# Reshaping a nanobody against a Fic-like C-terminal domain

The target was the filamentation induced by cAMP protein Fic-like C-terminal domain-containing protein.

Target sequence: MIDEVTAVEGAPDVTDQVGTKQGLSKEQVDLLQTCVEEAPITRLMNVAGRSNRTKFRAAVLNPLLDSGLIEMTQPDSPRSPTQKYRLTALGKQILAKNKG

Starting nanobody, numbered sequentially along the chain: QVQLVESGGGLVQAGGSLRLSCAASGRTSSLKAMGWFRQAQGKEREFVATIVWSFGFTYYTNSVKGRFTISRDDATNTVYLQMNSLKPEDTAIYYCAAQKKVSLETLGHPSGVFYWGQGTQVTVSS

The predicted pose of the binder on its target:
């Protein structure tokens, strides 16, 4: 009785998207999996094997944010020392399709 | 400001192909996705396809999947829609659309579109 307002006719069906044709890299999959539970940047960097925070933000983190796959848990305080990152609804669907 | 200019529409027989182009100019660095919507006479504007600038993810409405292909050229900020195996029900005005944010709630929804093109007519005859 709950899943009623999930799709609008003509809206994209993310389970059918061709974006996965270019594929998620192993690094991207590992990072998304890490964000299933909220994760700080340091954990994401460790998963990616990266030590340079500035380069990691520019080359890896910001593109994931810009693509809409992950989001900040504290969007109003982007510089927060307790900032964490989690999957969006889109990110969950993309990750599920990539696994399955 | 961003301006979107479509081209490539026209009249084609069922089973034929067309390629639409949409060139973006102006302050394009804020764009996160570009794509296409269409509006048949008497109907609401509906999503067709979108490509996300980061990673190049593509999304399609079900009725065009496998027949239409969206692609981009980063150097020219141009998006293309290759339309194959066209059917009369594909007849519509096709609008280029640009988004400044990508999310599940706005992806494929007209309310998520920040800039619209003027539209180009595609007519598929049987």
């Amino acid at each position: 009785m709950i899943d009623e307002v999930t799709a609008v006719e003509g809206a994209p069906d993310v389970t059918d998207q061709v974006g996965t044709k270019q594929g998620l890299s192993k690094e991207q999959v590992d990072l998304l999996q890490t964000c299933v539970e909220e994760a700080p940047i340091t954990r994401l960097m460790n998963v990616a094997g990266r030590s340079n925070r500035t380069k990691f933000r520019a080359a890896v983190l910001n593109p994931l944010l810009d693509s809409g796959l992950i989001e900040m848990t504290q969007p109003d305080s982007p510089r927060s020392p307790t900032q964490k990152y989690r999957l969006t609804a889109l990110g969950k669907q993309i990750l599920a399709k990539n696994k399955g | 400001q961003v301006q979107l200019v479509e081209s490539g529409g026209g009249l084609v027989q069922a089973g034929g192909s067309l390629r639409l182009s949409c060139a973006a100019s102006g302050r394009t660095s804020s764009l996160k996705a570009m794509g296409w919507f269409r509006q048949a006479q008497g109907k609401e504007r509906e999503f067709v396809a979108t490509i996300v600038w980061s990673f190049g993810f593509t999304y399609y409405t079900n009725s065009v999947k496998g027949r239409f292909t969206i692609s981009r050229d980063d150097a020219t900020n141009t998006v293309y829609l290759q339309m194959n195996s066209l059917k009369p029900e594909d007849t519509a005005i096709y609008y280029c659309a640009a988004q400044k944010k990508v999310s599940l709630e706005t992806l494929g929804h007209p309310s998520g579109v920040f800039y619209w093109g003027q539209g180009t007519q595609v007519t598929v005859s049987s």

Every structure and binding outcome here was computed, and none was measured.

## Design 1

We begin with F55->A/F57->M/V102->L, which came out far behind the starting nanobody in the prediction. In CDR2, F55 had rested against the target's Q28, P63, L64 and S67, and F57 against its L24 and L69. V102, in CDR3, had also touched target S67. The variant could not be placed reliably. Losing both aromatic rings may have cost hydrophobic surface, but no single swap could be blamed. The starting sequence remained the incumbent, our running best.

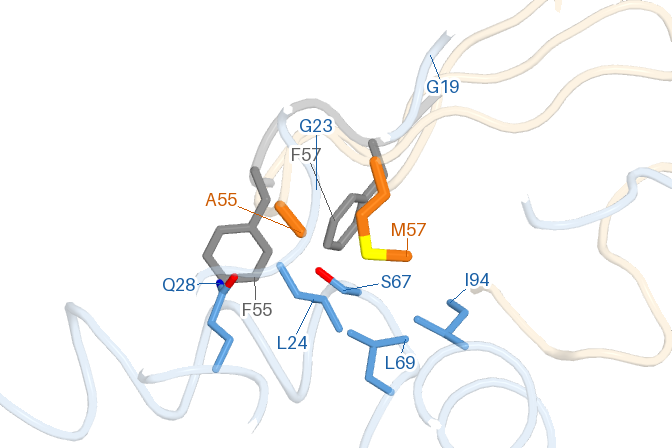
F57->M and F55->A near target L24, Q28, S67 and L69, with old side chains gray, new ones orange and target residues blue. These views use one predicted model apiece and draw its polar contacts as dashes; the text counts only contacts that most of the models share.

## Design 2

F55->S/G56->S/Y59->F, all in CDR2, scored about level with the incumbent and was not kept. The small S55 still touched target P63 and hydrogen-bonded to target S67, while S56, like the glycine, only grazed target Q22. F59 retained the tyrosine's contacts with target L90 and I94 but lost V14.

Elsewhere, binder S54 traded packing on target S67 for a hydrogen bond to D66, and framework K65 lost its salt bridge to target D16. Gains and losses may have cancelled. Notice that the calculation could do without a ring at 55.

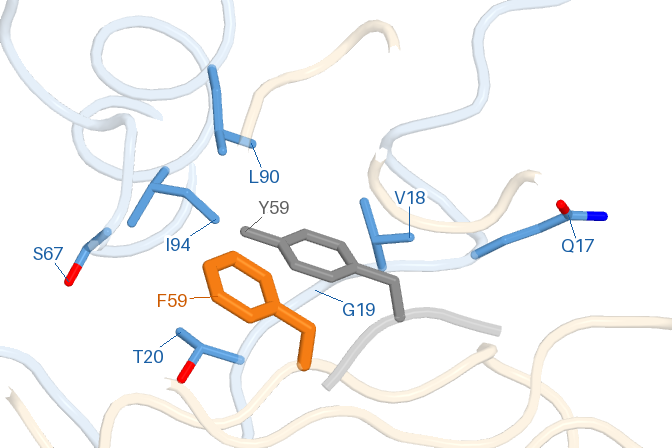
Y59->F beside target V18, L90 and I94.

## Design 3

On its own, Y59->T was predicted to impair binding. The tyrosine had reached the target's V14, L90 and I94, and with threonine no dependable pose emerged. A short, partly polar side chain probably covered these greasy residues poorly. The incumbent stayed.

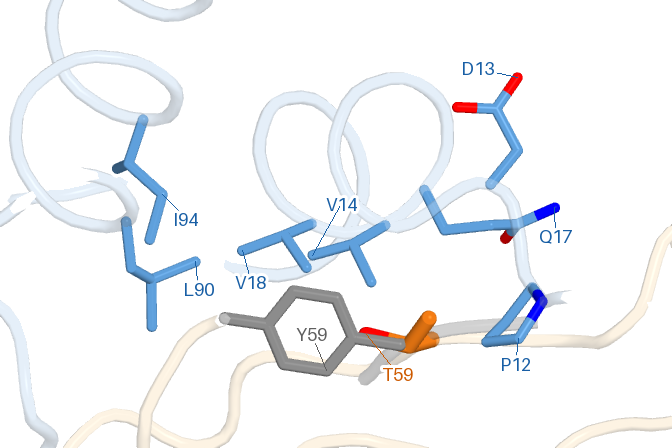
Y59->T with target V14, V18, L90 and I94.

## Design 4

The CDR3 swap G108->S left predicted binding essentially unchanged. Serine merely brushed target P12, as glycine had. The pose moved, and framework F47 and K65 stopped packing against target P12 and D16, respectively, at no evident net cost. The swap was dropped.

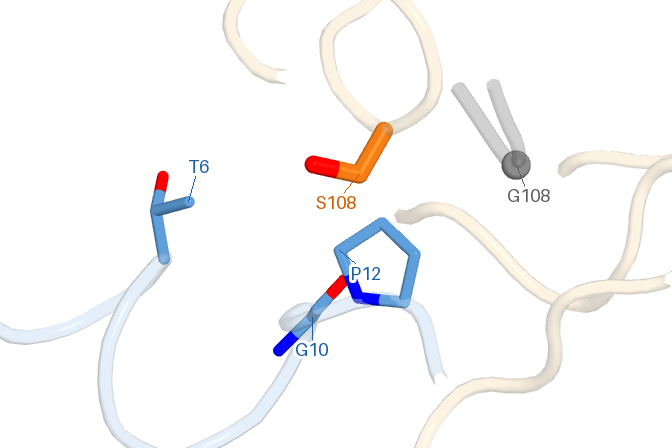
G108->S near target T6, G10 and P12.

## Design 5

F57->S/V102->R was strongly disfavored by the calculation and discarded. With no trustworthy pose, we can reason only from the old contacts. Serine would offer little to the target's L24 and L69, and arginine would bring a long, charged chain to where valine had met target S67. Either could have hurt.

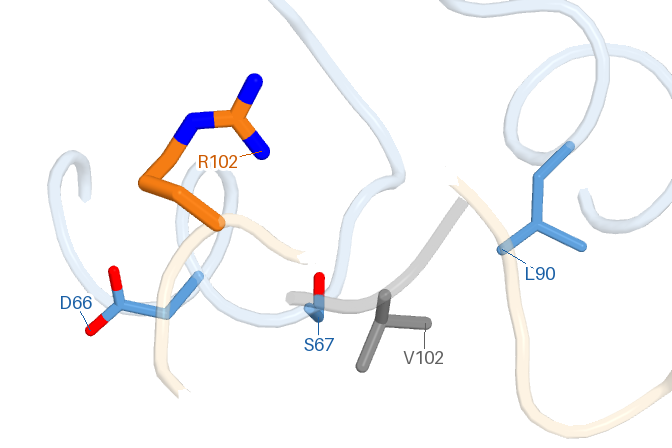
V102->R, laid onto the earlier design's pose, near target D66, S67 and L90.

## Design 6

Next came F57->L, which the prediction rated much like the incumbent. Leucine left the target's L24 and L69 and settled against T20. Meanwhile, binder S54 gave up packing on target S67 and hydrogen-bonded to the backbone of P63. An aliphatic side chain was thus tolerated at 57, though the swap was not retained.

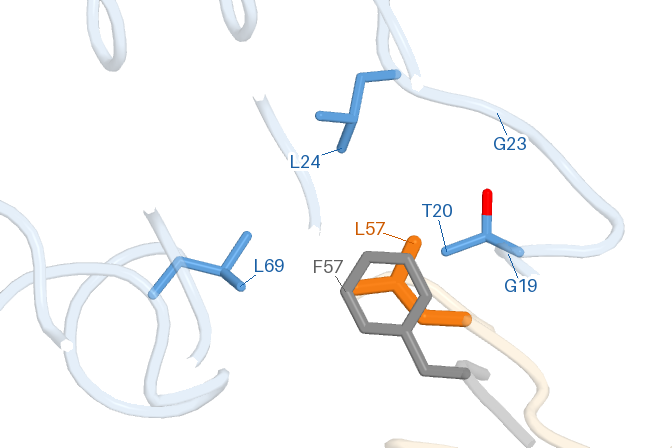
F57->L among target T20, L24 and L69.

## Design 7

S54->A, in CDR2, was expected to enhance affinity and became the incumbent. Alanine packed against target S67 just as serine had, and binder L104 lost touch with target V14, so the contacts did not explain the gain. One possibility is that alanine avoided the cost of partly burying a hydroxyl group.

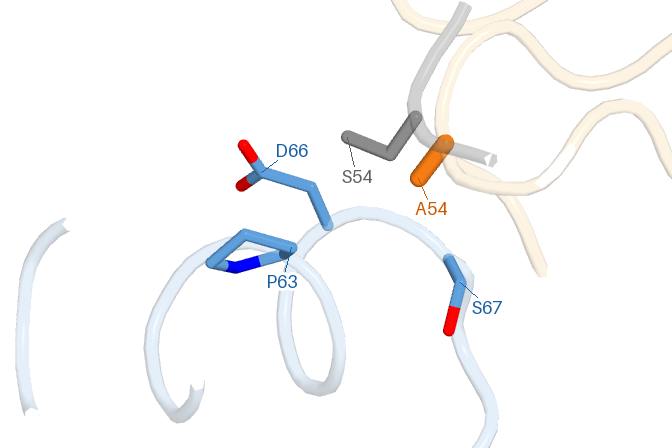
S54->A beside target P63, D66 and S67.

## Design 8

With A54 in place, the CDR3 pair V102->A/L104->K scored far below the incumbent and was rejected. V102 had touched target S67, and L104 had lain against A89, L90 and Q93 on a target helix. No convincing complex was found. Shortening the valine may have removed packing, and lysine may have put a charge against a largely nonpolar patch.

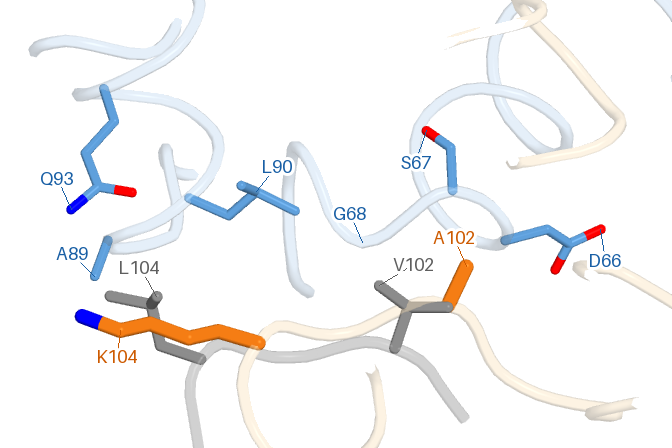
L104->K and V102->A with target S67, A89, L90 and Q93.

## Design 9

F55->L/G108->N came out ahead in the prediction, and both swaps were carried forward. L55 kept the phenylalanine's contacts with target P63 and S67, let go of Q28 and L64, and formed a backbone hydrogen bond to Q22. N108 packed against target A11 and P12, where glycine had hardly reached.

The whole binder also shifted. Its A54 moved from target S67 to P63, its L104 picked up target V5, and its F57 lost target V18. The benefit could have come from either swap or from the new seating they produced together.

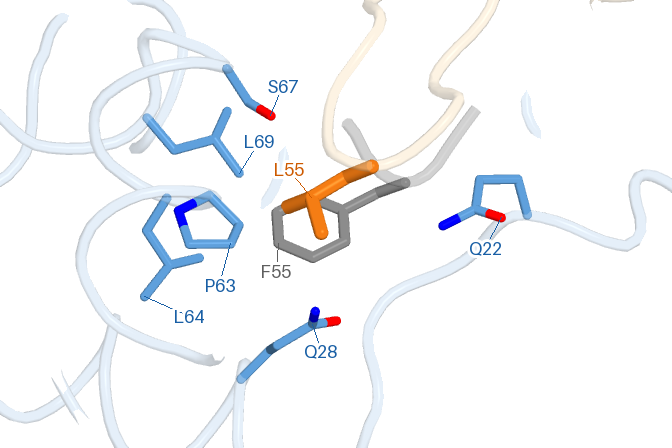
F55->L near target Q22, Q28, P63, L64 and S67.

## Design 10

K32->R/S103->T/L104->V was predicted to impair binding severely, so the incumbent stood. K32, in CDR1, had formed a salt bridge with target D66. In CDR3, S103 had made no lasting contact, while L104 had touched target V5, A89, L90 and Q93. Each swap was chemically conservative, yet the combination had no reliable pose, and the cause remained unclear.

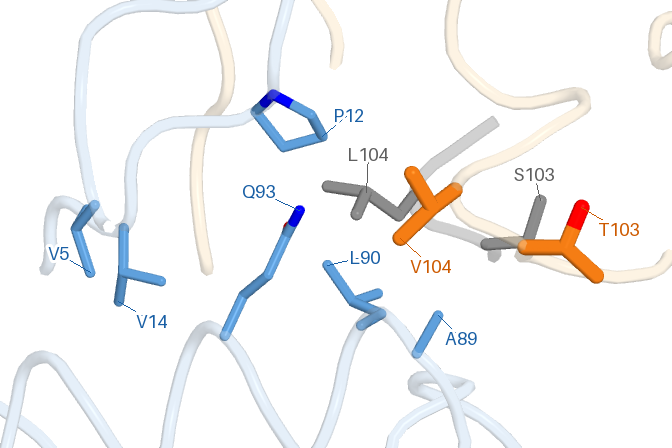
L104->V and S103->T near target V5, A89, L90 and Q93.

## Design 11

The calculation heavily disfavored L55->R/L104->A, which was set aside. The binder's leucines had packed on separate patches, L55 on target P63 and S67, and L104 around target A89 and L90. The variant's position was too uncertain to read contacts from. Adding a bulky charge at one patch while trimming the side chain at the other plausibly weakened the fit.

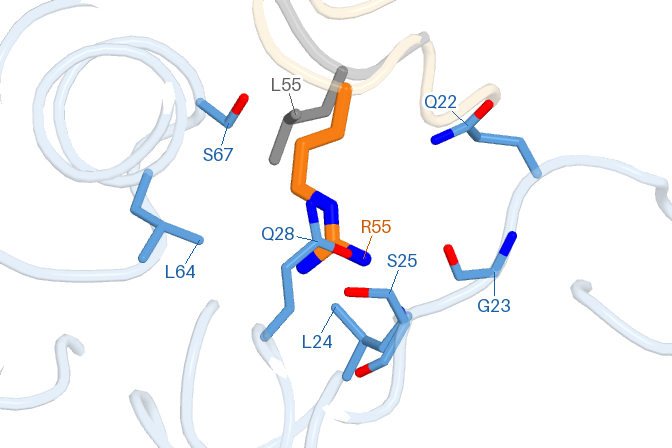
L55->R, laid onto the earlier design's pose, near target Q22, Q28, L64 and S67.

## Design 12

K32->R/V52->A/L104->R fell far behind the incumbent in the prediction and was not adopted. Here we did have a pose to inspect, although it had shifted. R32 preserved the salt bridge to target D66. R104 still lay against target A89 and L90 and hydrogen-bonded to Q93, but lost V5. In CDR2, A52 no longer made the valine's steady contact with target S67.

Lost packing, or a charge beside nonpolar residues, may have outweighed the new hydrogen bond. Plausible polar contacts were no guarantee of a favorable prediction.

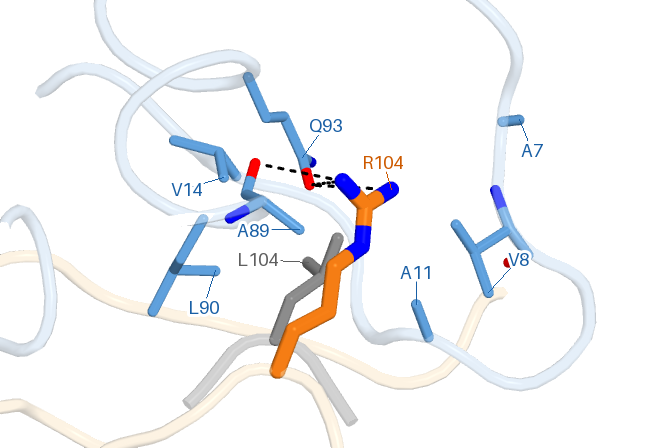
L104->R with target V14, A89, L90 and Q93.

## Design 13

K32->A/G56->H/L107->P was expected to reduce affinity sharply, and it went no further. Alanine could not supply the lysine's salt bridge to target D66. Histidine added bulk where G56 had skimmed target Q22, and proline constrained CDR3 at a position with no stable target contact. The complex could not be modelled with confidence, leaving lost charge pairing and distorted loops as possible causes.

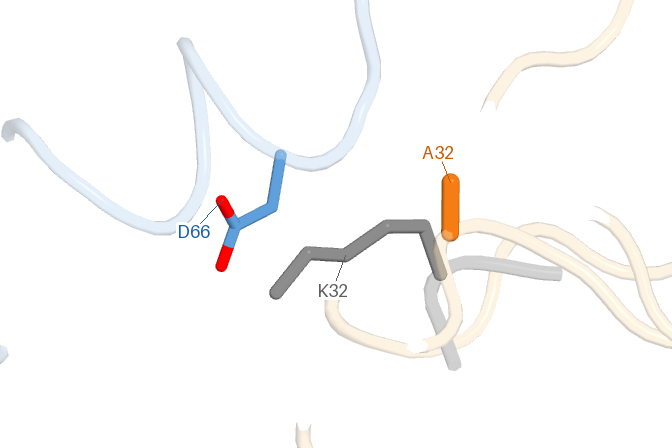
K32->A, laid onto the earlier design's pose, beside target D66.

## Design 14

The single swap L104->F scored below the incumbent and was dropped. Phenylalanine retained the contacts with target A89, L90 and Q93, but the pose moved and V5 was lost. Both side chains are hydrophobic, so the larger, flat ring probably suited the shape of this patch less well.

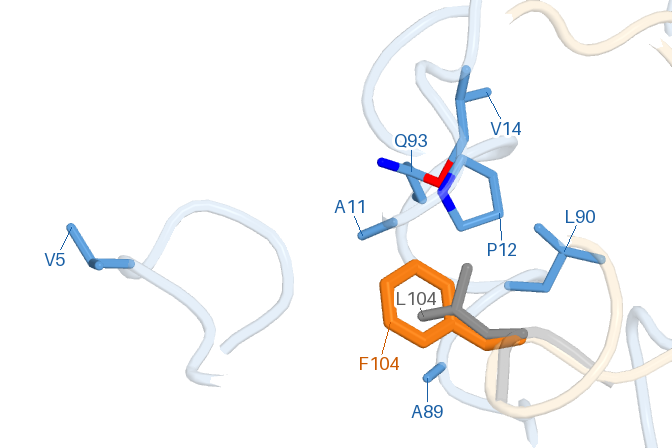
L104->F near target V5, A89, L90 and Q93.

## Design 15

F57->I/Y59->L/L104->V was predicted to improve binding and became the incumbent. I57 kept target L69 while releasing L24 and I94. L59 held on to target V14 and turned from L90 and I94 toward Q17 and V18. V104 stayed on target A89 and L90, exchanging V5 and Q93 for V14.

As the binder resettled, its L55 lost target P63, but its T58 and Y60 formed backbone-to-backbone hydrogen bonds with target G19 and Q17, respectively. Framework K65 also bonded to the backbone of target V18. Smaller hydrophobic side chains may have let the main chains pair more closely, though no swap could be credited alone. Remember that L104->V had also appeared in design 10, with different partners and the opposite outcome.

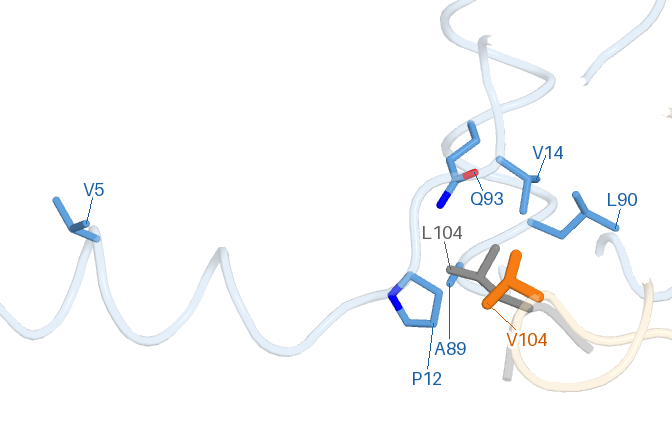
L104->V among target V5, V14, A89, L90 and Q93.

## Design 16

For L55->P/I57->P, the predicted result was far below the incumbent, and neither proline was kept. L55 had packed on target S67 and I57 on target L69, whereas the variant had no credible pose. Proline restricts the backbone and lacks an amide hydrogen, so these swaps may have bent CDR2 just ahead of the T58 pairing with target G19.

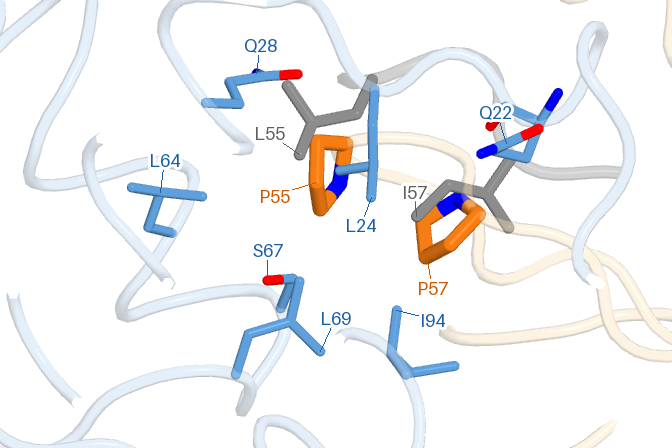
L55->P and I57->P with target L24, L64, S67 and L69.

## Design 17

V113->Y, in CDR3, was strongly disfavored by the calculation and left the incumbent in place. Neither side chain touched the target steadily, yet the pose changed. Binder K32 lost its packing and salt bridge with target D66, A54 moved from target P63 to D66 and S67, and V104 gained target G68. The bulky tyrosine probably acted indirectly, perhaps by rearranging CDR3.

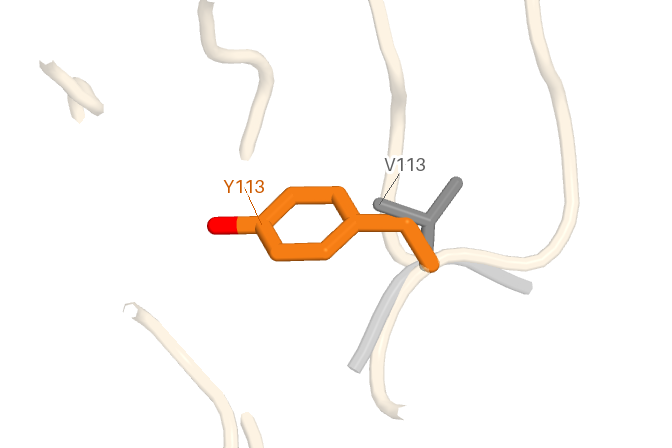
V113->Y, with no target residue close enough to be drawn.

## What this target wants from a binder

The best overall was design 15, which carried S54->A/F55->L/F57->I/Y59->L/L104->V/G108->N. It came out far ahead of the start in the prediction, with a confidently modelled interface.

Final nanobody: QVQLVESGGGLVQAGGSLRLSCAASGRTSSLKAMGWFRQAQGKEREFVATIVWALGITLYTNSVKGRFTISRDDATNTVYLQMNSLKPEDTAIYYCAAQKKVSVETLNHPSGVFYWGQGTQVTVSS

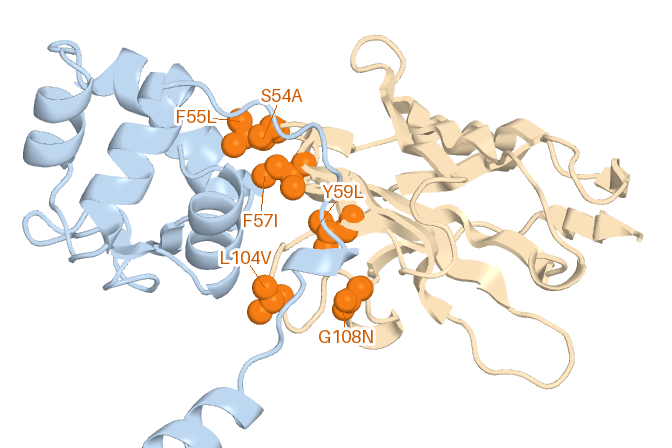
The final complex, with the target pale blue, the binder pale orange and side chains that differ from the start as orange spheres.

The predictions favored small to medium nonpolar side chains around the target's P63–L69 stretch. Binder A54 met target P63, binder V52, L55 and V102 met target S67, and binder I57 met target L69. At the edge, binder K32 paired with target D66. Every design that changed V102 or K32 fell far behind, though always with other swaps present.

Along the target's V14–G19 stretch, the favored arrangement combined packing by binder L59 with backbone pairing by T58 and Y60. Framework F47 and K65 added contacts there, and binder N108 hydrogen-bonded to target Q17. The patch at target V14, A89 and L90 appeared to suit a moderate aliphatic side chain at binder position 104, with valine in the best design.

Swaps disfavored on their own were threonine at binder position 59, phenylalanine at 104 and tyrosine at 113. With less certainty, because they came in combinations, the predictions also argued against positive charges at 55, 102 and 104, and against prolines in CDR2.